The binder covers the face of a β-sheet, with its bordering helices and loops, on a zinc protease from Bacillaceae. The target sequence may represent just one domain of the enzyme.

Target: MSRKQERNQEKPVFHSNRVSRKKETEQAHLCLGYEGLPVGHKDMYSLILLNNILGGSMSSRLFQDVREQRGLAYSVFSYHSSFQDTGMVTIYGGTGAKQLDVLFETIQETLATLKRDGITEKELKNSKEQMKGSLMLSLESTNSRMSRNGKNELLLGRHRSLDEIVEQIDKVSEAGVNEMANSIFSDQFSVSLISPDGVLPKNLA

Starting nanobody (VHH): QVQLVESGGGLVQVGGSLRLSCVVSGSNGELKAMGWYRQAPGKRREMVADIPLDIFTLYAGSVKGRFTISRDNAKKTSYLQMNNVKPEDTGVYYCRLYQGNYYWGQGTQVTVSS

Here is the predicted structure of the unmutated complex.
Amino acid sequence: MSRKQERNQEKPVFHSNRVSRKKETEQAHLCLGYEGLPVGHKDMYSLILLNNILGGSMSSRLFQDVREQRGLAYSVFSYHSSFQDTGMVTIYGGTGAKQLDVLFETIQETLATLKRDGITEKELKNSKEQMKGSLMLSLESTNSRMSRNGKNELLLGRHRSLDEIVEQIDKVSEAGVNEMANSIFSDQFSVSLISPDGVLPKNLA
Amino acid sequence: QVQLVESGGGLVQVGGSLRLSCVVSGSNGELKAMGWYRQAPGKRREMVADIPLDIFTLYAGSVKGRFTISRDNAKKTSYLQMNNVKPEDTGVYYCRLYQGNYYWGQGTQVTVSS
């Protein structure tokens, strides 16, 4: 459709904003947003696997580096969202307010190491198996109610058949994921903070 | 097993308002990221709004200022308040939950008519 070729029709949702809000809580809640990929992008499966390796499971780098190795966060994860014209990769970490600077620095170090060294073959293999397994479990968990409503193709709402999705996952290369990491995790990212004092990490202030 | 059930869809006049709800069942612990997506006729499914925790909200540019996402963690429910609706808001609206995996609801139809 010709609309997909008109890049000036709608502003990207993503902005490199720095926003904070005070809230009387014992925790700091940090979200980092990196521009992702729009719906239907040819490299979407590389991004999906990258995100799984980065922060999508208990074996992911963020979970290991932030929660398991250093105990910096009560919760840390990443996920992606796609819009018509752009997308977002969100990294969330919740920590004690005094640990905010170290949390931010640790996340940045994890991203830098990922970009510098890339992913491992084992990480890619495990991520592919996890994603395919999750897809199959999702289909099995759509019970009689959802099936009765004829919504099974909505689980394939990435506009592709199950076999095509599995094939696209299997085709993703280590190089493809590494290129995606370097493209997504740039110096252009948004920061959203809610904390007792509302003070952004000092490497941003 | 995790299930998401949307409700509140229907017919609404241009400029009107509608509130969608999504109830999550079968999940333990605090829900991570909830969101709303939509699929217009002939188009791909796209994000409308996202609420990673009860604290942050993200919106597609086309709905910012008109739609409000919220959640009630005690009820494991997310809401999408749609105000000043336009014909281009017509489509099937899907609830999404991120909880280590991505979970989708069955969808609820919203039709904007003059």

Residues are numbered sequentially along each chain, not by an antibody scheme. All structures and outcomes here are computed, and none is measured. Each variant adds a substitution to the incumbent, the best design so far, and is compared with it.

## Variant 1: F56Y

The binder's Phe56, in CDR2, lies across the target's His29, Cys31, Tyr92 and Ser192 to Ile194. Introducing F56Y leaves predicted affinity about unchanged. The binder repositions, and tyrosine keeps only Cys31 and Ser192, suggesting that the full footprint is dispensable.

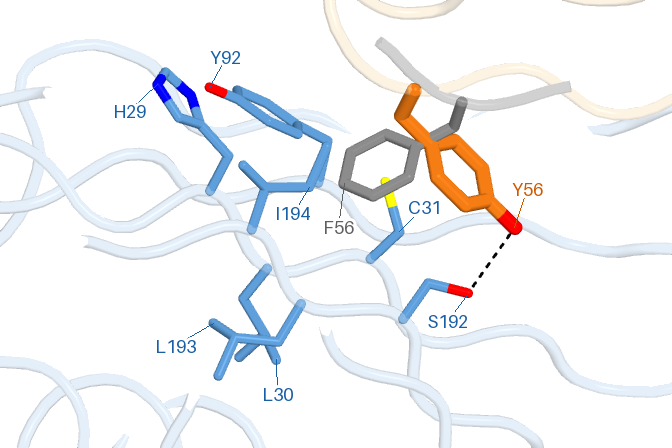
F56Y near the target's His29, Cys31, Tyr92 and Ile194, with the old side chain gray, the new one orange and target residues blue. Only one of the repeated predictions is pictured each time, with dashes for its possible hydrogen bonds; the text goes by what most predictions agree on, which may be fewer bonds.

## Variant 2: N101Y

Asn101 in the binder's CDR3 hydrogen-bonds to Ser134 on a target helix. In this binder, N101Y makes little difference to modelled binding. The ring rests against Ser134 instead, so the hydrogen bond appears replaceable.

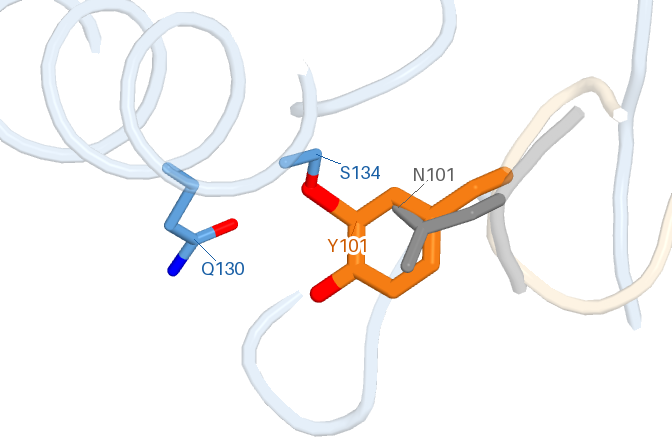
N101Y beside the target's Gln130 and Ser134.

## Variant 3: I55S

The binder's Ile55, in CDR2, contacts His29 and Ile194 on the target's sheet. The computed binding call for I55S is a loss. Serine only grazes the target's Arg21 and Ile194. The binder moves, breaking hydrogen bonds from its Met47 to the target's Ser82 and from its Arg96 to His80 and Ser81. Isoleucine's nonpolar bulk probably helps seat the binder.

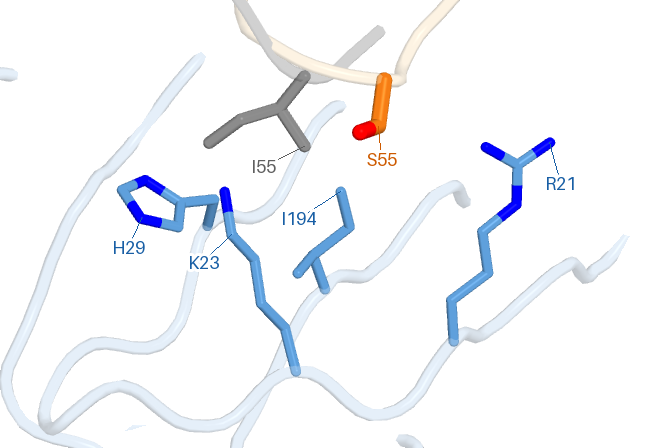
I55S with the target's Arg21, Lys23, His29 and Ile194.

## Variant 4: F56I

F56I puts a branched aliphatic chain in place of the binder ring spanning the target's His29, Cys31, Tyr92 and Ser192 to Ile194. Predicted affinity stays about the same. Isoleucine retains only Cys31, so an aromatic ring seems unnecessary here.

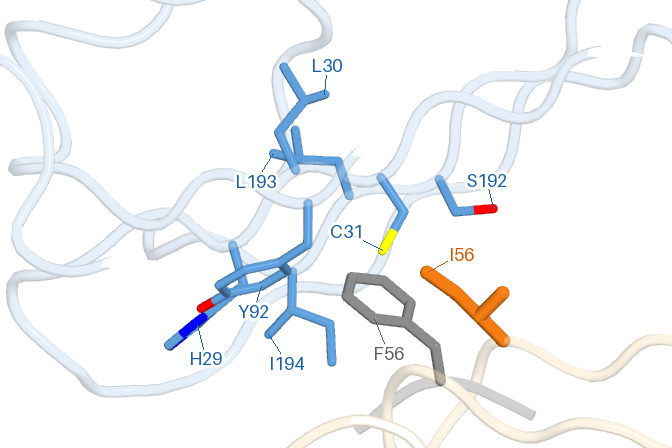
F56I among the target's His29, Cys31, Tyr92 and Ile194.

## Variant 5: Y59F

Y59F removes the hydroxyl from the binder's Tyr59, a CDR2 residue that brushes the target's Phe83. The substitution is not expected to alter binding appreciably. The binder shifts and phenylalanine makes no lasting contact, as suits a peripheral position.

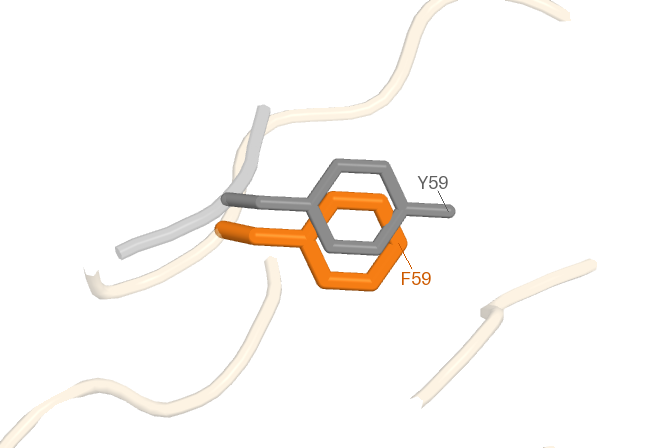
Y59F, with no target residue close enough to be drawn.

## Variant 6: I55N

I55N places an amide where the binder's Ile55 meets the target's His29 and Ile194. The computed call is a loss of binding. Asparagine merely skims the target's Arg21, Lys23 and Ile194, the binder moves, and its Arg96 again loses the bonds to His80 and Ser81. Asparagine is close to isoleucine in size, so hydrophobic character is probably what both polar replacements lack.

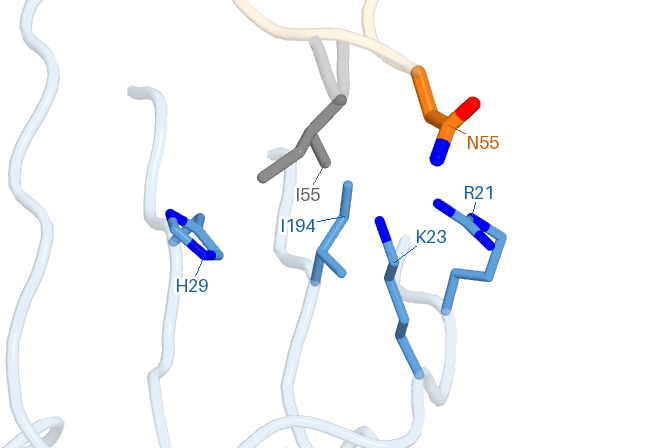
I55N with the target's Arg21, Lys23, His29 and Ile194.

## Variant 7: K32R

Lys32 in the binder's CDR1 leans on the target's Phe77. Introducing K32R leaves modelled affinity essentially where it was. Arginine keeps that contact, plausibly because it offers a similarly long, flexible chain.

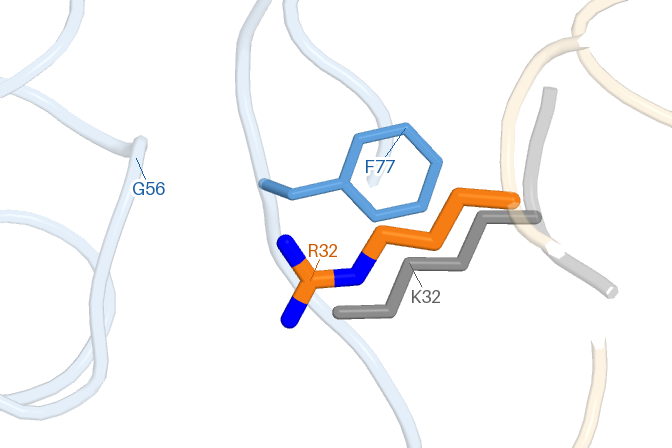
K32R beside the target's Gly56 and Phe77.

## Variant 8: A33V

The binder's Ala33, in CDR1, touches the target's Tyr79. In this binder, A33V greatly boosts predicted binding, and the variant becomes the incumbent. Valine reaches both Phe77 and Tyr79, and its added methyl groups probably fill space beside these rings. Nearby, the binder's Asp50 leaves Tyr79 and hydrogen-bonds to the target's Ser81, while the binder's Pro52 loosens its contact with Tyr79.

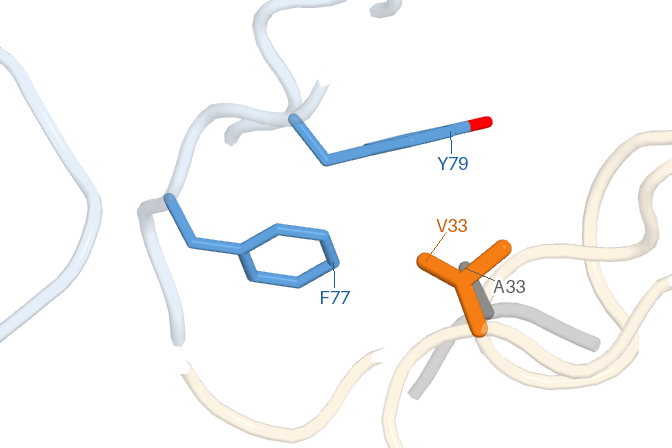
A33V against the target's Phe77 and Tyr79.

## Variant 9: Y102M

In the new incumbent, Tyr102 of CDR3 lies against the target's His80 and hydrogen-bonds to its side chain and backbone. The computed binding call for Y102M is a loss. Methionine still touches His80 and adds a backbone hydrogen bond with the target's Ser134, but the bonds to His80 disappear. The binder shifts, separating its Arg45 from the target's Leu156 and its Phe56 from Leu193. The missing polar group or the movement could be responsible.

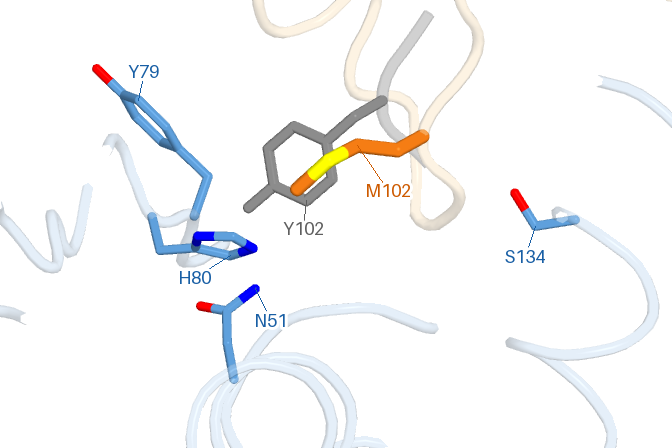
Y102M with the target's Asn51, Tyr79, His80 and Ser134.

## Variant 10: Y102Q

Y102Q puts an amide in place of the binder tyrosine bonded to the target's His80. Predicted affinity is about unchanged. Glutamine hardly reaches His80. The binder's Asp50 regains contact with Tyr79, while its Arg45 and Tyr98 lose contacts with Leu156 and Ser78, respectively. Lost bonds to His80 therefore cannot alone explain the methionine result; polarity or an undisturbed binder position may matter more.

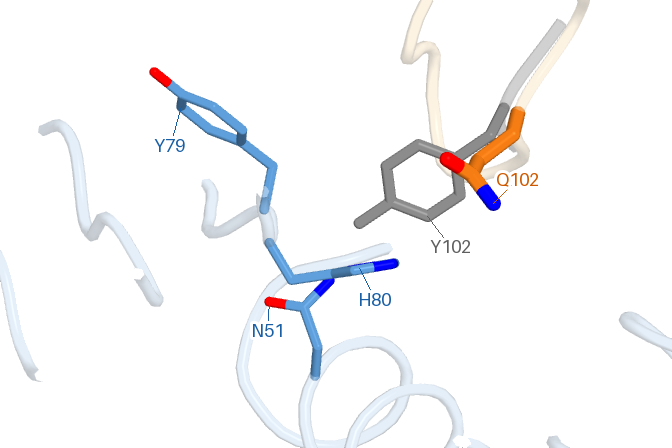
Y102Q with the target's Asn51, Tyr79 and His80.

## Variant 11: D50W

Asp50 in the binder's CDR2 hydrogen-bonds to the target's Ser81. D50W sharply reduces predicted binding. The variant yields no reliable bound arrangement, so its contacts cannot be described. A bulky indole probably cannot fit where the small carboxylate sits, and it cannot accept the same hydrogen bond.

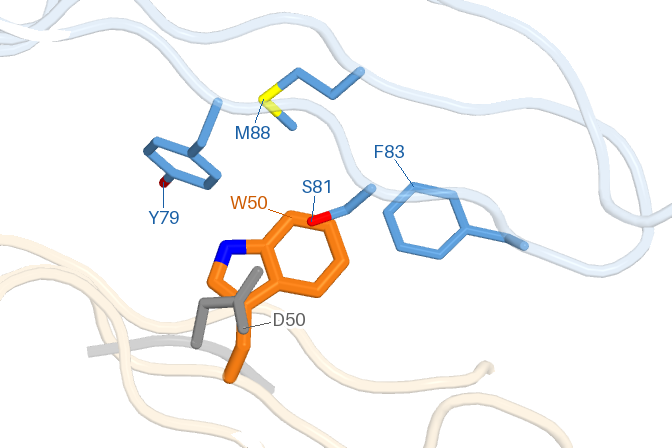
D50W with the target's Tyr79, Ser81, Phe83 and Met88.

## Variant 12: K32Y

K32Y installs an aromatic ring where the binder's Lys32 meets the target's Phe77. The modelled call is a loss of binding. Tyrosine still contacts Phe77. The binder's Arg45 leaves the target's Leu156, but that also happens with Y102Q at no evident cost, so the contacts do not explain the result.

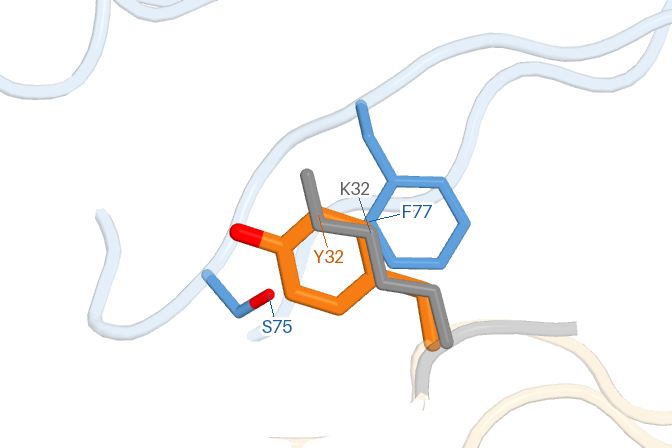
K32Y beside the target's Ser75 and Phe77.

## Variant 13: K32Q

K32Q removes the charge from the binder lysine resting on the target's Phe77. Expected affinity changes little. Glutamine preserves the contact. Taken with arginine and tyrosine, this suggests that a flexible polar chain suits the position better than a rigid ring, and that charge is optional.

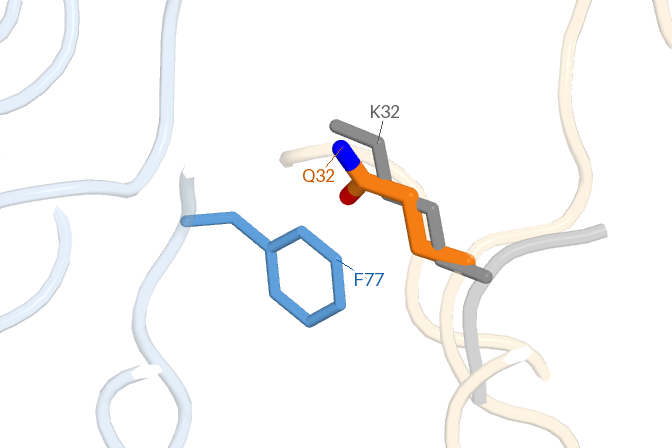
K32Q beside the target's Phe77.

## Variant 14: Y98L

Tyr98 in the binder's CDR3 contacts the target's Ser78 and Tyr79 and hydrogen-bonds to the Ser78 backbone. In this binder, Y98L reduces computed binding. Leucine keeps only Tyr79. The binder shifts, bringing its Ala60 against the target's Phe83 but losing the Arg45 contact with Leu156, the Phe56 contact with Leu193 and the Tyr102 bond to the His80 side chain. Tyrosine's reach and hydroxyl probably secure CDR3 against this strand.

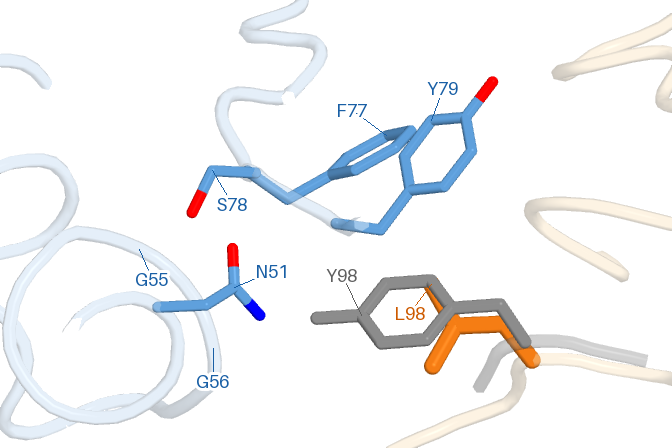
Y98L with the target's Phe77, Ser78 and Tyr79.

## Variant 15: F56W

In the incumbent, Phe56 covers the target's His29 to Cys31, Tyr92 and Ser192 to Ile194. The predicted binding call for F56W is a loss. Tryptophan touches the same residues, and the binder's Arg45 again leaves Leu156, so the contacts offer no clear explanation. Crowding is possible, since the smaller tyrosine and isoleucine are tolerated, although in the starting design.

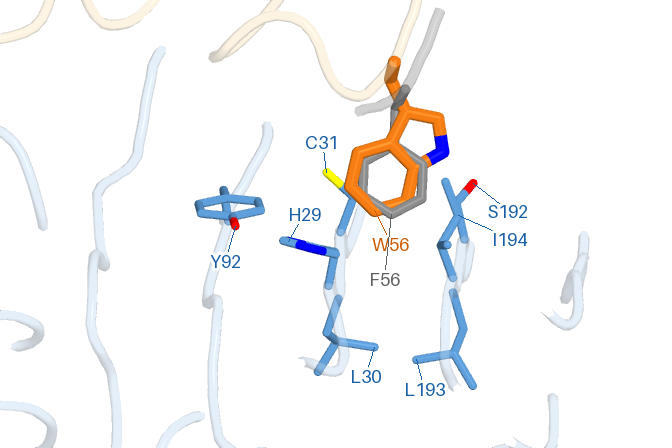
F56W among the target's His29, Cys31, Tyr92 and Ile194.

## Variant 16: P52I

The binder's Pro52, in CDR2, now makes only glancing contact with the target's Tyr79. Introducing P52I increases predicted affinity, and the variant becomes the incumbent. Isoleucine meets the target's Phe77, Tyr79 and Tyr92, probably extending the hydrophobic contact made by the binder's Val33. The binder's Asn101 loses its bond to Ser134, which N101Y already suggests is expendable.

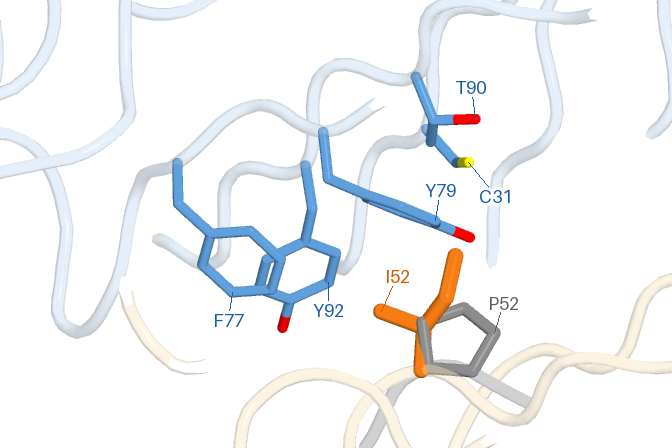
P52I against the target's Phe77, Tyr79 and Tyr92.

## The final design

The best design overall carries A33V/P52I. It is predicted to bind far better than the starting nanobody, and its interface is modelled with confidence.

Final sequence: QVQLVESGGGLVQVGGSLRLSCVVSGSNGELKVMGWYRQAPGKRREMVADIILDIFTLYAGSVKGRFTISRDNAKKTSYLQMNNVKPEDTGVYYCRLYQGNYYWGQGTQVTVSS

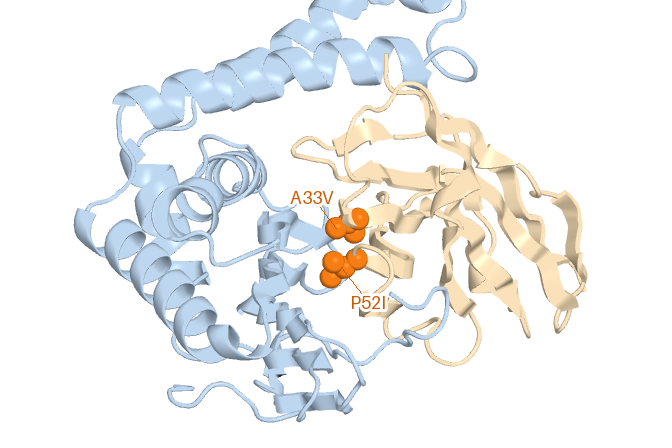
The whole final complex, with the target pale blue, the binder pale orange and the side chains that differ from the start as orange spheres.

## What this target wants

The predictions favor branched hydrophobic side chains against the target's aromatic patch of Phe77, Tyr79 and Tyr92. Valine at binder position 33 brings the larger predicted gain, and isoleucine at 52 adds to it. Both replace residues with limited reach toward those rings. Binder position 55, near the target's His29, also appears to need a hydrophobic side chain.

Along the target's strand from Ser78 to Ser81, the models favor keeping hydrogen-bonding partners. The binder's Tyr98 bonds to the Ser78 backbone, and its Asp50 to Tyr79 and Ser81. Its Arg96 bonds to the His80 backbone and Ser81, although no variant tests that residue directly.

Other binder positions are more permissive in the predictions. Position 32 accepts lysine, arginine or glutamine, and 102 accepts tyrosine or glutamine. Position 56 tolerates tyrosine or isoleucine in the starting design, despite phenylalanine's broad footprint. Positions 59 and 101 are indifferent to the substitutions tried.

The predictions argue most strongly against tryptophan at binder position 50. They also disfavor serine or asparagine at 55, leucine at 98, methionine at 102, tyrosine at 32 and tryptophan at 56. Moderate nonpolar bulk beside the target's aromatic patch improves modelled binding, whereas none of the added or enlarged rings does.